# Designing a minibinder for a DUF4174 domain protein

The target is a DUF4174 domain-containing protein from Opitutae.

Target sequence: MKRLFVGAMFGLSFQVVADTRVLLEDLRWGNRLLILDSRPDSERYVGRILELAPAEDVHERRLLVFLVQENGVVEFTASGRLRSSFLSEEGLLDKLGGSDVALVGLDGEVKSRYLASDFSWTDLFSRIDAMLMRQREIWRSARGR

Starting binder: SSEVIVKILSVQEDFSLKQFMKITSFLKKKRLDPKSPKHLKDLKKVLKKVFPDISEKKLDEIIEKVKQ

Predicted complex (target, then binder):
């Protein structure tokens, strides 16, 4: 697991170059994204989703999890903590397209959208595992053993 | 209420999920008015309970951010 972390609080490299923003494009080909609309009256479903997050399965699929807040973005980290992100909420709202949850593939394209009531980690992972790029990751990992 | 979370995180490095849920539960029930001294006093009490080791300086910084 050698990817650079977007939104890490100890991303002091961002603070050293103070005016540098991490762009959504910079995550392409490194990570898949799960975006949760956490703005109005969504705290109940966001809490339920995050409580059930299977950290190893999320990490294995290179999935970063972001919550869109009013006037900011929060990352749900691999350690189960919530911290500020420098990502633009506007760009994430565009990916959401009015849905409660969006899955963005490695290529930066929206692959799935959910209403909160339709979301499950099992269904999400099934959709990711059906992707050609994910199947190639699994095949390479099996060979490299 | 979403805006309040971001303002708190601008001072406090991160939350556990448990802390996040406690704060959001309070914000939903209260419908916080950042111009209300009473609401801000109540928020300060909740933050002290959620972050028992928080310094008074950090707590005051959070309250000032929320006022903005």
């Amino acid at each position: 697991m050698k990817r650079l972390f977007v939104g890490a609080m100890f991303g002091l490299s961002f603070q050293v170059v103070a005016d540098t923003r991490v762009l959504l494009e910079d995550l392409r080909w490194g990570n898949r994204l799960l975006i949760l609309d956490s703005r109005p009256d969504s705290e109940r479903y966001v809490g339920r989703i995050l409580e059930l997050a299977p950290a190893e399965d999320v990490h294995e699929r290179r999935l970063l999890v972001f919550l869109v807040q009013e006037n900011g973005v929060v990352e749900f980290t691999a350690s189960g903590r919530l911290r500020s992100s420098f990502l633009s909420e506007e760009g994430l709202l565009d990916k959401l397209g009015g849905s409660d949850v969006a899955l963005v593939g490695l290529d930066g394209e929206v692959k799935s959208r959910y209403l909160a009531s339709d979301f499950s980690w099992t269904d999400l992972f099934s959709r990711i595992d059906a992707m050609l790029m994910r199947q190639r990751e699994i095949w390479r990992s099996a060979r490299g053993r | 209420s979403s805006e309040v979370i971001v303002k708190i995180l601008s001072v406090q490095e991160d939350f556990s999920l448990k802390q996040f849920m406690k704060i959001t539960s309070f914000l939903k029930k209260k419908r916080l008015d950042p111009k209300s001294p009473k609401h801000l006093k109540d928020l300060k009490k909740v933050l002290k309970k959620v972050f028992p080791d928080i310094s008074e300086k950090k707590l005051d910084e959070i309250i000032e951010k929320v006022k903005q």

All structures and binding effects here are computed rather than measured, and they may be mistaken.

## The central loop and the start of helix 2

Does D14R make the starting design a better binder? No, it is predicted to be a far worse one. D14, in the binder's central loop, lies against the target's R81 and R83 and forms a salt bridge with R81. Arginine puts a positive charge beside those positive side chains, so repulsion is a likely cause, though the candidate has no reliable modelled position on the target.

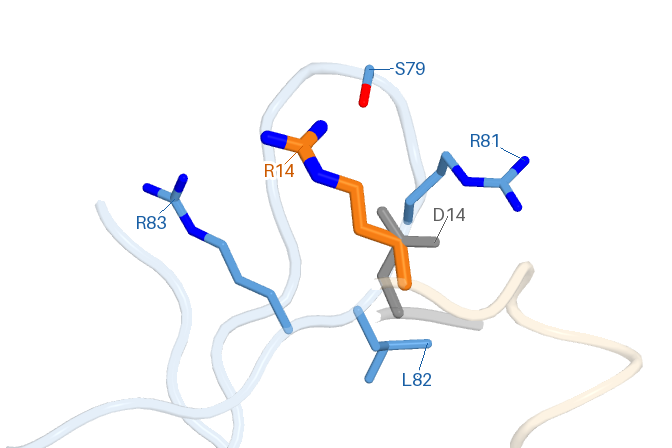
D14R beside the target's R81, L82 and R83, with the old side chain in gray, the new one in orange and target residues in blue. Each close-up shows one of several predicted models, with close polar atoms joined by dashes; the discussion ignores those that don't recur across predictions.

How does L17Y alter the way the binder recognises the target? Predicted recognition worsens greatly. L17, in the binder's helix 2, rests on L50 and E51 of a target helix. Tyrosine may be too bulky for that spot, but its contacts are unknown because the complex cannot be modelled with confidence.

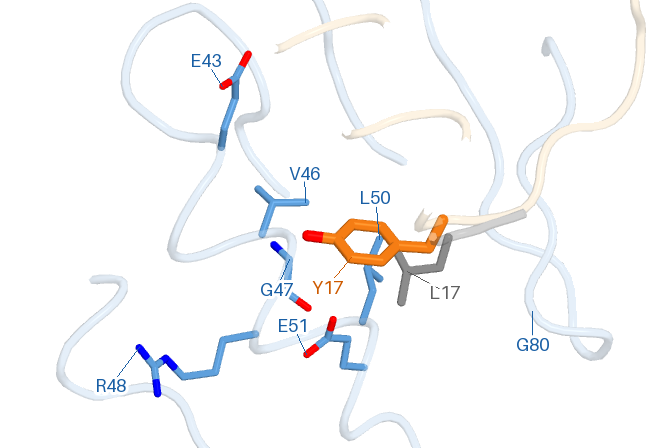
L17Y near the target's G47, L50 and E51.

With F15M, would the binder hold the target more firmly? Yes, far more firmly in the prediction, and this candidate becomes the working design. Like phenylalanine, methionine at this loop position touches the target's L82 and keeps a backbone-to-backbone hydrogen bond with it. The binder's L9 now reaches L82 too. A slimmer, flexible side chain may let the surfaces settle together, although so modest a change in contacts does not fully explain the gain.

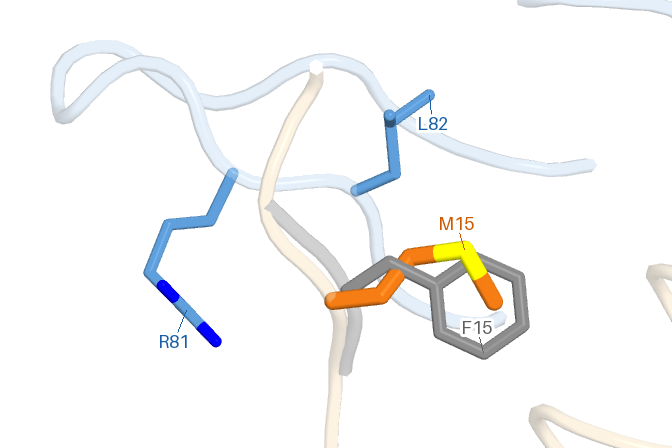
F15M with the target's R81 and L82.

Will D14S let the working design engage the target more strongly? No, it is expected to bind about as strongly, and D14 stays. Serine trades the salt bridge for a hydrogen bond to the target's R81 and no longer leans on R83, while the binder's M15 slips off L82. Taken with D14R, this suggests that a small polar partner for R81 is enough, even without a negative charge.

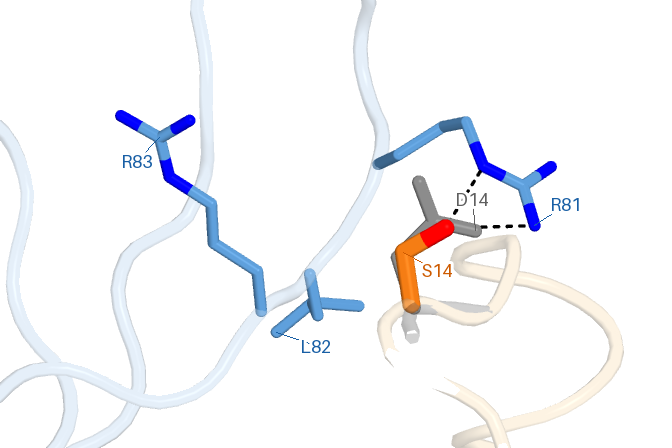
D14S alongside the target's R81, L82 and R83.

Does L17Q make the working design a better binder? No, the prediction is much worse. Glutamine still meets the target's L50 and E51, but the binder's M15 loses L82 and its M21 loses E51. A polar amide is probably a poor substitute for leucine against the hydrophobic L50.

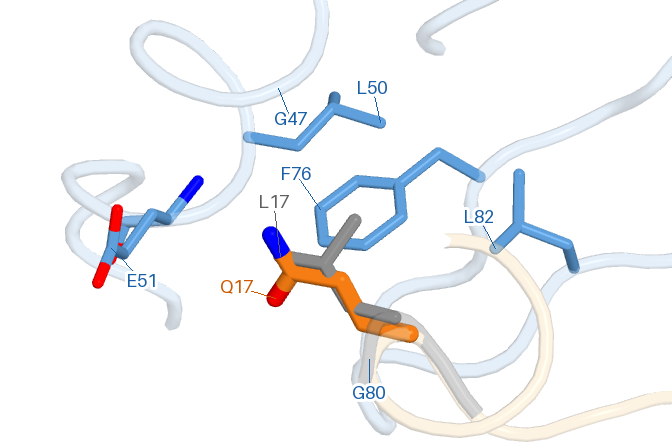
L17Q facing the target's G47, L50, E51 and F76.

## The inner face of helix 2

How does F20R change recognition of the target? It is predicted to worsen. F20, in helix 2, covers the target's L67 and L82. Arginine keeps L82, hydrogen-bonds to S38 and forms a salt bridge with E43, but gives up L67. The binder's V6 picks up N71, while E3 loses a hydrogen bond to N71, I5 leaves Q69 and M21 leaves G47. The new polar bonds apparently cannot repay the lost hydrophobic packing.

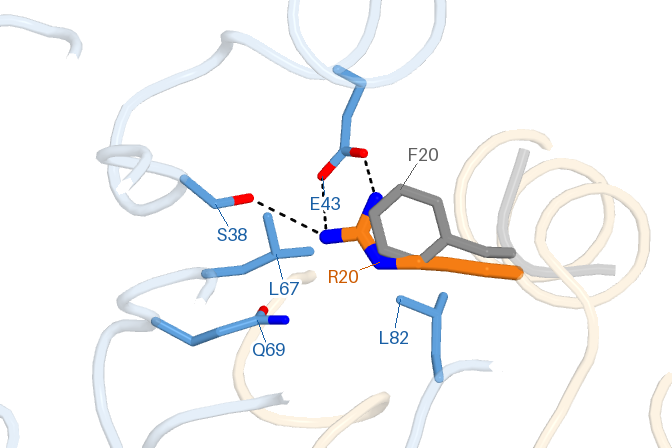
F20R among the target's S38, E43, L67 and L82.

Would L17Y give a firmer hold now that M15 is in place? No, the computed hold is far weaker than the working design's. This time tyrosine can be placed: it lies on the target's G47, L50 and E51 and hydrogen-bonds to the G47 backbone. However, the binder's I5 comes off Q69 and its M21 off E51, which suggests that fitting the ring disturbs the rest of the interface.

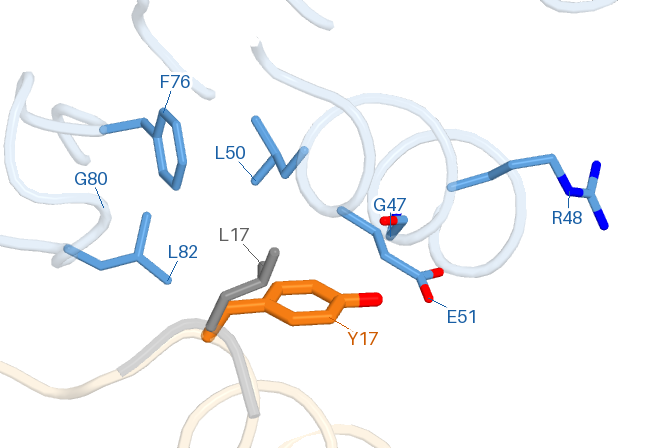
L17Y against the target's G47, L50 and E51.

Will L17G let the binder engage the target more strongly? No, much less strongly, by prediction. Glycine gives up leucine's packing on the target's L50 and E51 and only grazes G80 and L82. Removing the side chain probably leaves a gap, and glycine also tends to destabilise helices.

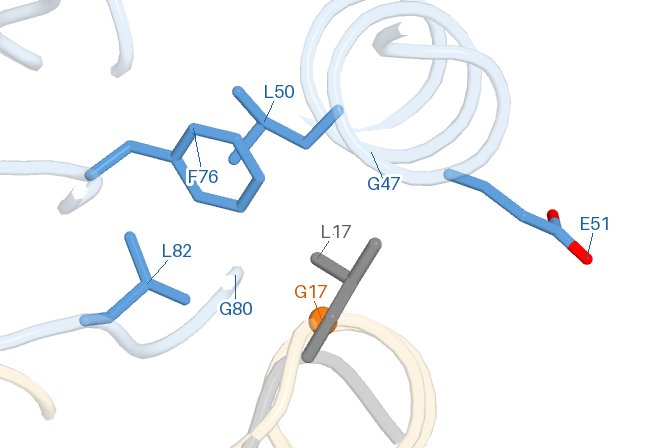
L17G with the target's L50, E51, G80 and L82.

## Helix 1 along the target's strands

Does L9M make this a better binder? No, it is modelled as a worse one. L9, in helix 1, sits on the target's V74, L82 and R83, and methionine reaches the same residues. The binder's V6 gains N71 and E13 gains a backbone hydrogen bond with S84, but D14 loses R83 and M15 loses L82. Leucine's branched shape may seat the neighbouring loop better.

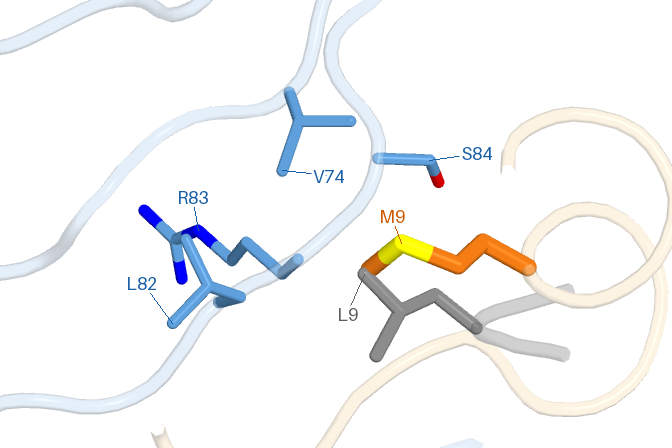
L9M over the target's V74, L82, R83 and S84.

What does I5K do to recognition? Predicted recognition declines. I5, early in helix 1, rests against the target's Q69. Lysine abandons that contact for a salt bridge with E43, and the binder's M15 parts from L82. As with F20R, pairing a charge with E43 does not seem to make up for displaced packing.

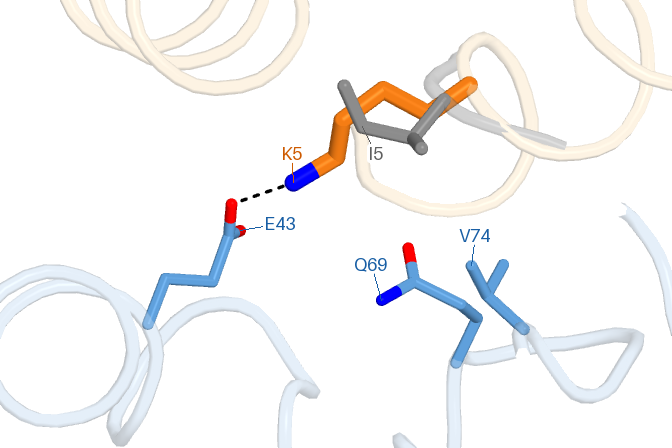
I5K near the target's E43, Q69 and V74.

If it carried L9F, would the binder hold on more firmly? No, less firmly in the model. Phenylalanine keeps the target's V74, L82 and R83 and extends to S84. Elsewhere the binder's E3 loses its hydrogen bond to N71, M15 loses L82 and T24 loses E43. The larger ring may gain local contact by nudging the binder out of place.

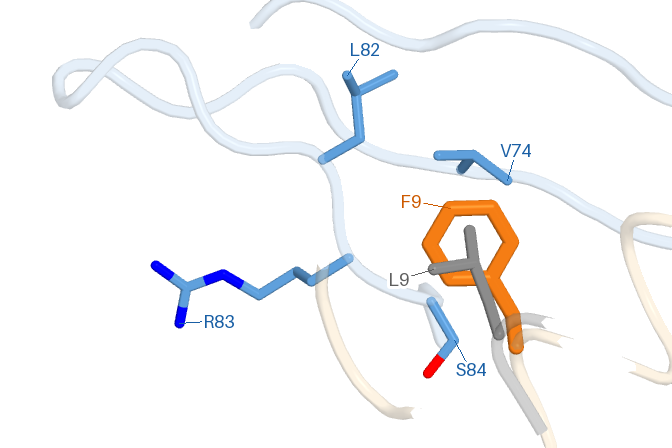
L9F beside the target's V74, L82, R83 and S84.

## Both helices and the loop between them

Will L17V let the binder engage the target more strongly? Yes, it is predicted to bind more strongly, and the working design now carries F15M/L17V. Valine keeps the target's L50 and E51 and adds G47 and F76. The shorter branched side chain plausibly lets helix 2 sit closer. That fits the other replacements here: tyrosine is bulky, glutamine is polar and glycine has nothing to pack with.

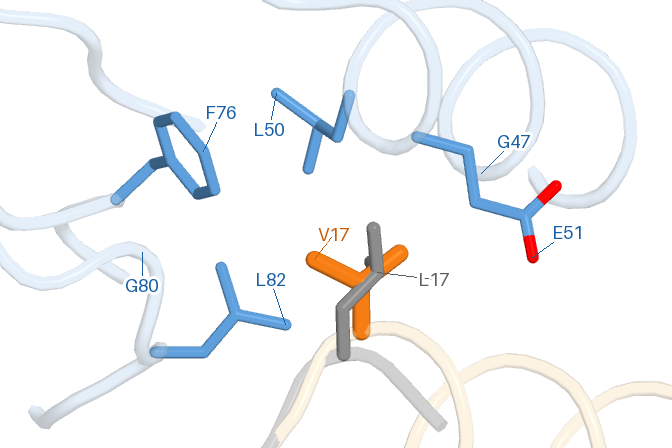
L17V with the target's G47, L50, E51 and F76.

Does V6K make the working design a better binder? No, a worse one is predicted. V6, in helix 1, nestles against the target's Q69 and G72. Lysine instead lies along N71 and hydrogen-bonds to its backbone, while the binder's I5 loses Q69 and M15 loses L82. The close approach that a target glycine allows probably suits a short nonpolar side chain better.

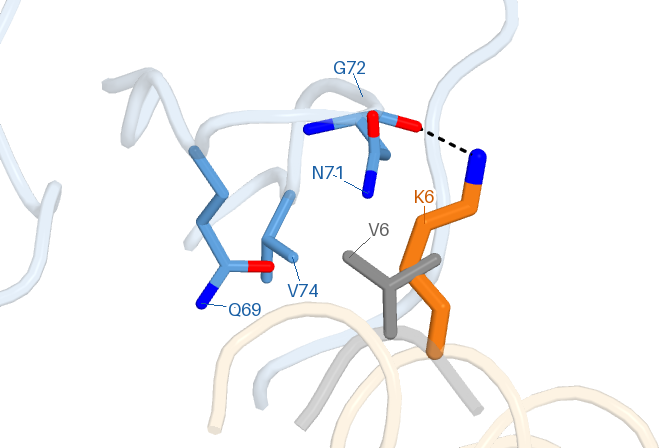
V6K next to the target's Q69, N71 and G72.

How does E13Y affect recognition of the target? It worsens sharply in the prediction. At this loop position, both glutamate and tyrosine only brush the target's L82, R83 and S84, so direct contacts do not explain the drop. The binder's I5 loses Q69, M15 loses L82 and V17 loses G47, hinting at an indirect effect, perhaps through the shape of the loop.

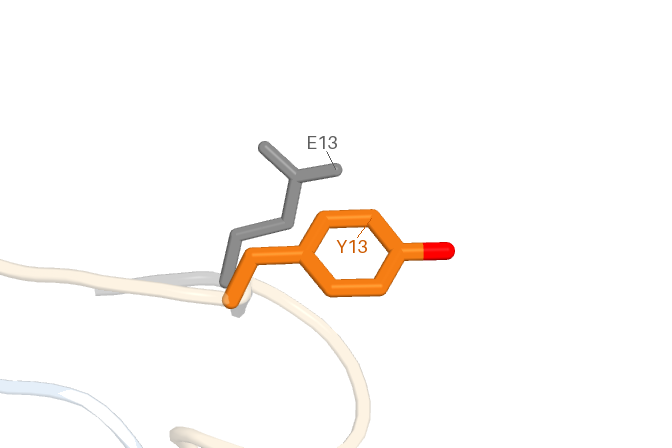
E13Y on the binder, with no target residue close enough to be drawn.

## Helix 1 and the N-terminus

With L9W, would the binder grip the target more firmly? No, its predicted grip is far weaker. Leucine fits against the target's V74, L82 and R83, whereas the tryptophan candidate yields no trustworthy arrangement of the complex. Since phenylalanine already fares worse than leucine, a still larger ring probably overcrowds the site.

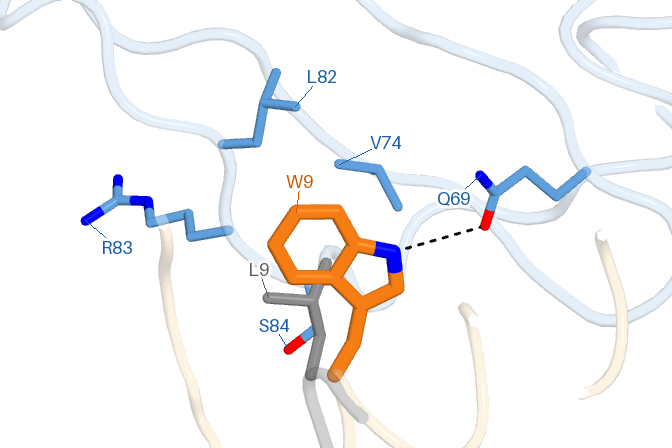
L9W near the target's V74, L82 and R83.

Will L9Q let the binder engage more strongly? No, it is expected to engage far less strongly, and its placement is too uncertain to read contacts from. Glutamine is near leucine in size but would bring a polar group to the target's V74 and L82. Together, the replacements at this position suggest that both hydrophobicity and shape matter.

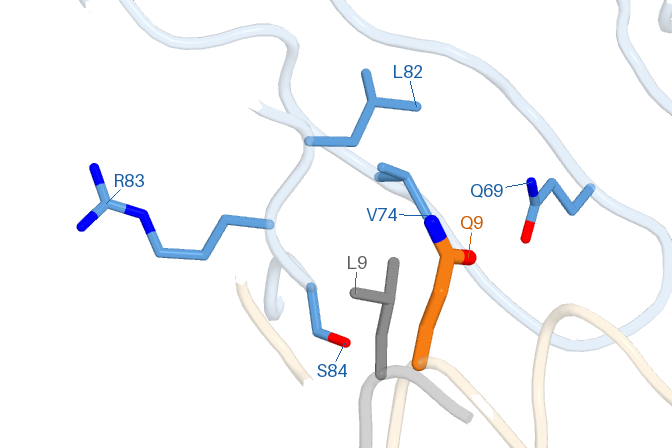
L9Q in the vicinity of the target's V74, L82 and R83.

Does E3S make this a better binder? Yes, it is predicted to, and the replacement is kept. In the working design, E3 near the binder's N-terminus makes only glancing contact with the target's N71. Serine lies against Q69 and E70, hydrogen-bonds to Q69 and pairs its backbone with that of E70. The binder's S1 and S2 gain hydrogen bonds to N71, and F20 reaches V46. E3 sits near the like-charged E70 in the starting design, so a small neutral residue may relieve repulsion and let the tail lie against the target.

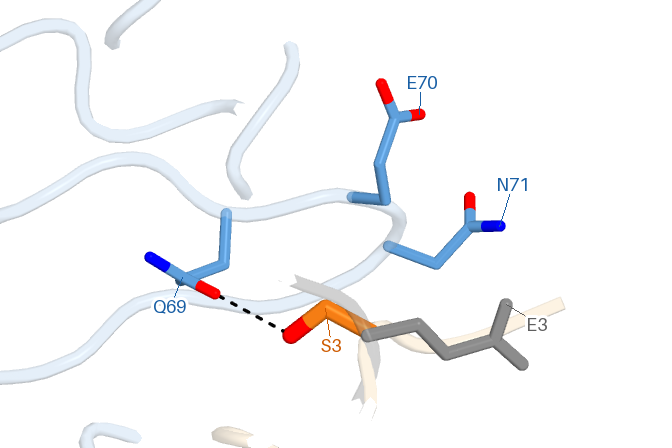
E3S beside the target's Q69, E70 and N71.

## What the target wants from a binder

The best design overall carries E3S/F15M/L17V. It is predicted to bind far better than the starting design, and its interface is modelled with confidence.

Final binder: SSSVIVKILSVQEDMSVKQFMKITSFLKKKRLDPKSPKHLKDLKKVLKKVFPDISEKKLDEIIEKVKQ

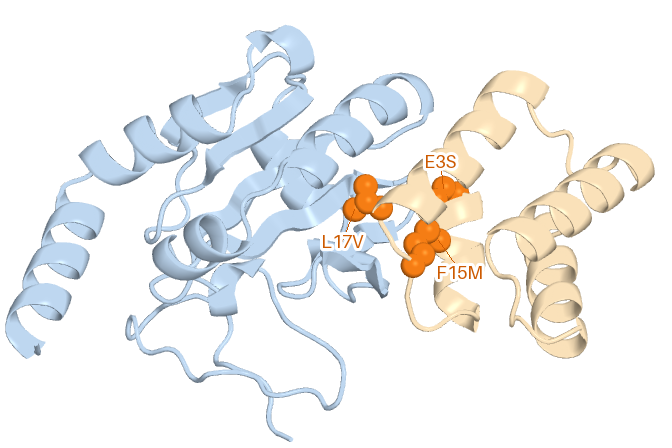
The whole final complex, with the target in pale blue, the binder in pale orange and the side chains that differ from the start as orange spheres.

The predictions favor a closely fitted hydrophobic centre around the target's L82. On the binder, that means leucine at position 9 against V74, L82 and R83; methionine at 15, with its backbone bonded to L82; and phenylalanine at 20 over V46, L67 and L82. Position 17 does best with compact, nonpolar valine against G47, L50 and F76. The binder's I5 and V6 extend the packing to Q69 and G72, while M21 and T24, both untested, rest on the target helix that holds E43, G47 and E51.

At the edges, the predictions favor small polar binder residues: serine at position 3 beside the target's Q69 and E70, and aspartate or serine at 14 facing R81.

They disfavor arginine at binder position 14, long positive side chains in place of the packing residues at 5, 6 and 20, and tyrosine at 13. Aromatic rings and glutamine are best avoided at 9 and 17, as are methionine at 9 and glycine at 17. On this target, a new salt bridge or hydrogen bond is generally not predicted to help when it comes at the cost of a snug hydrophobic fit.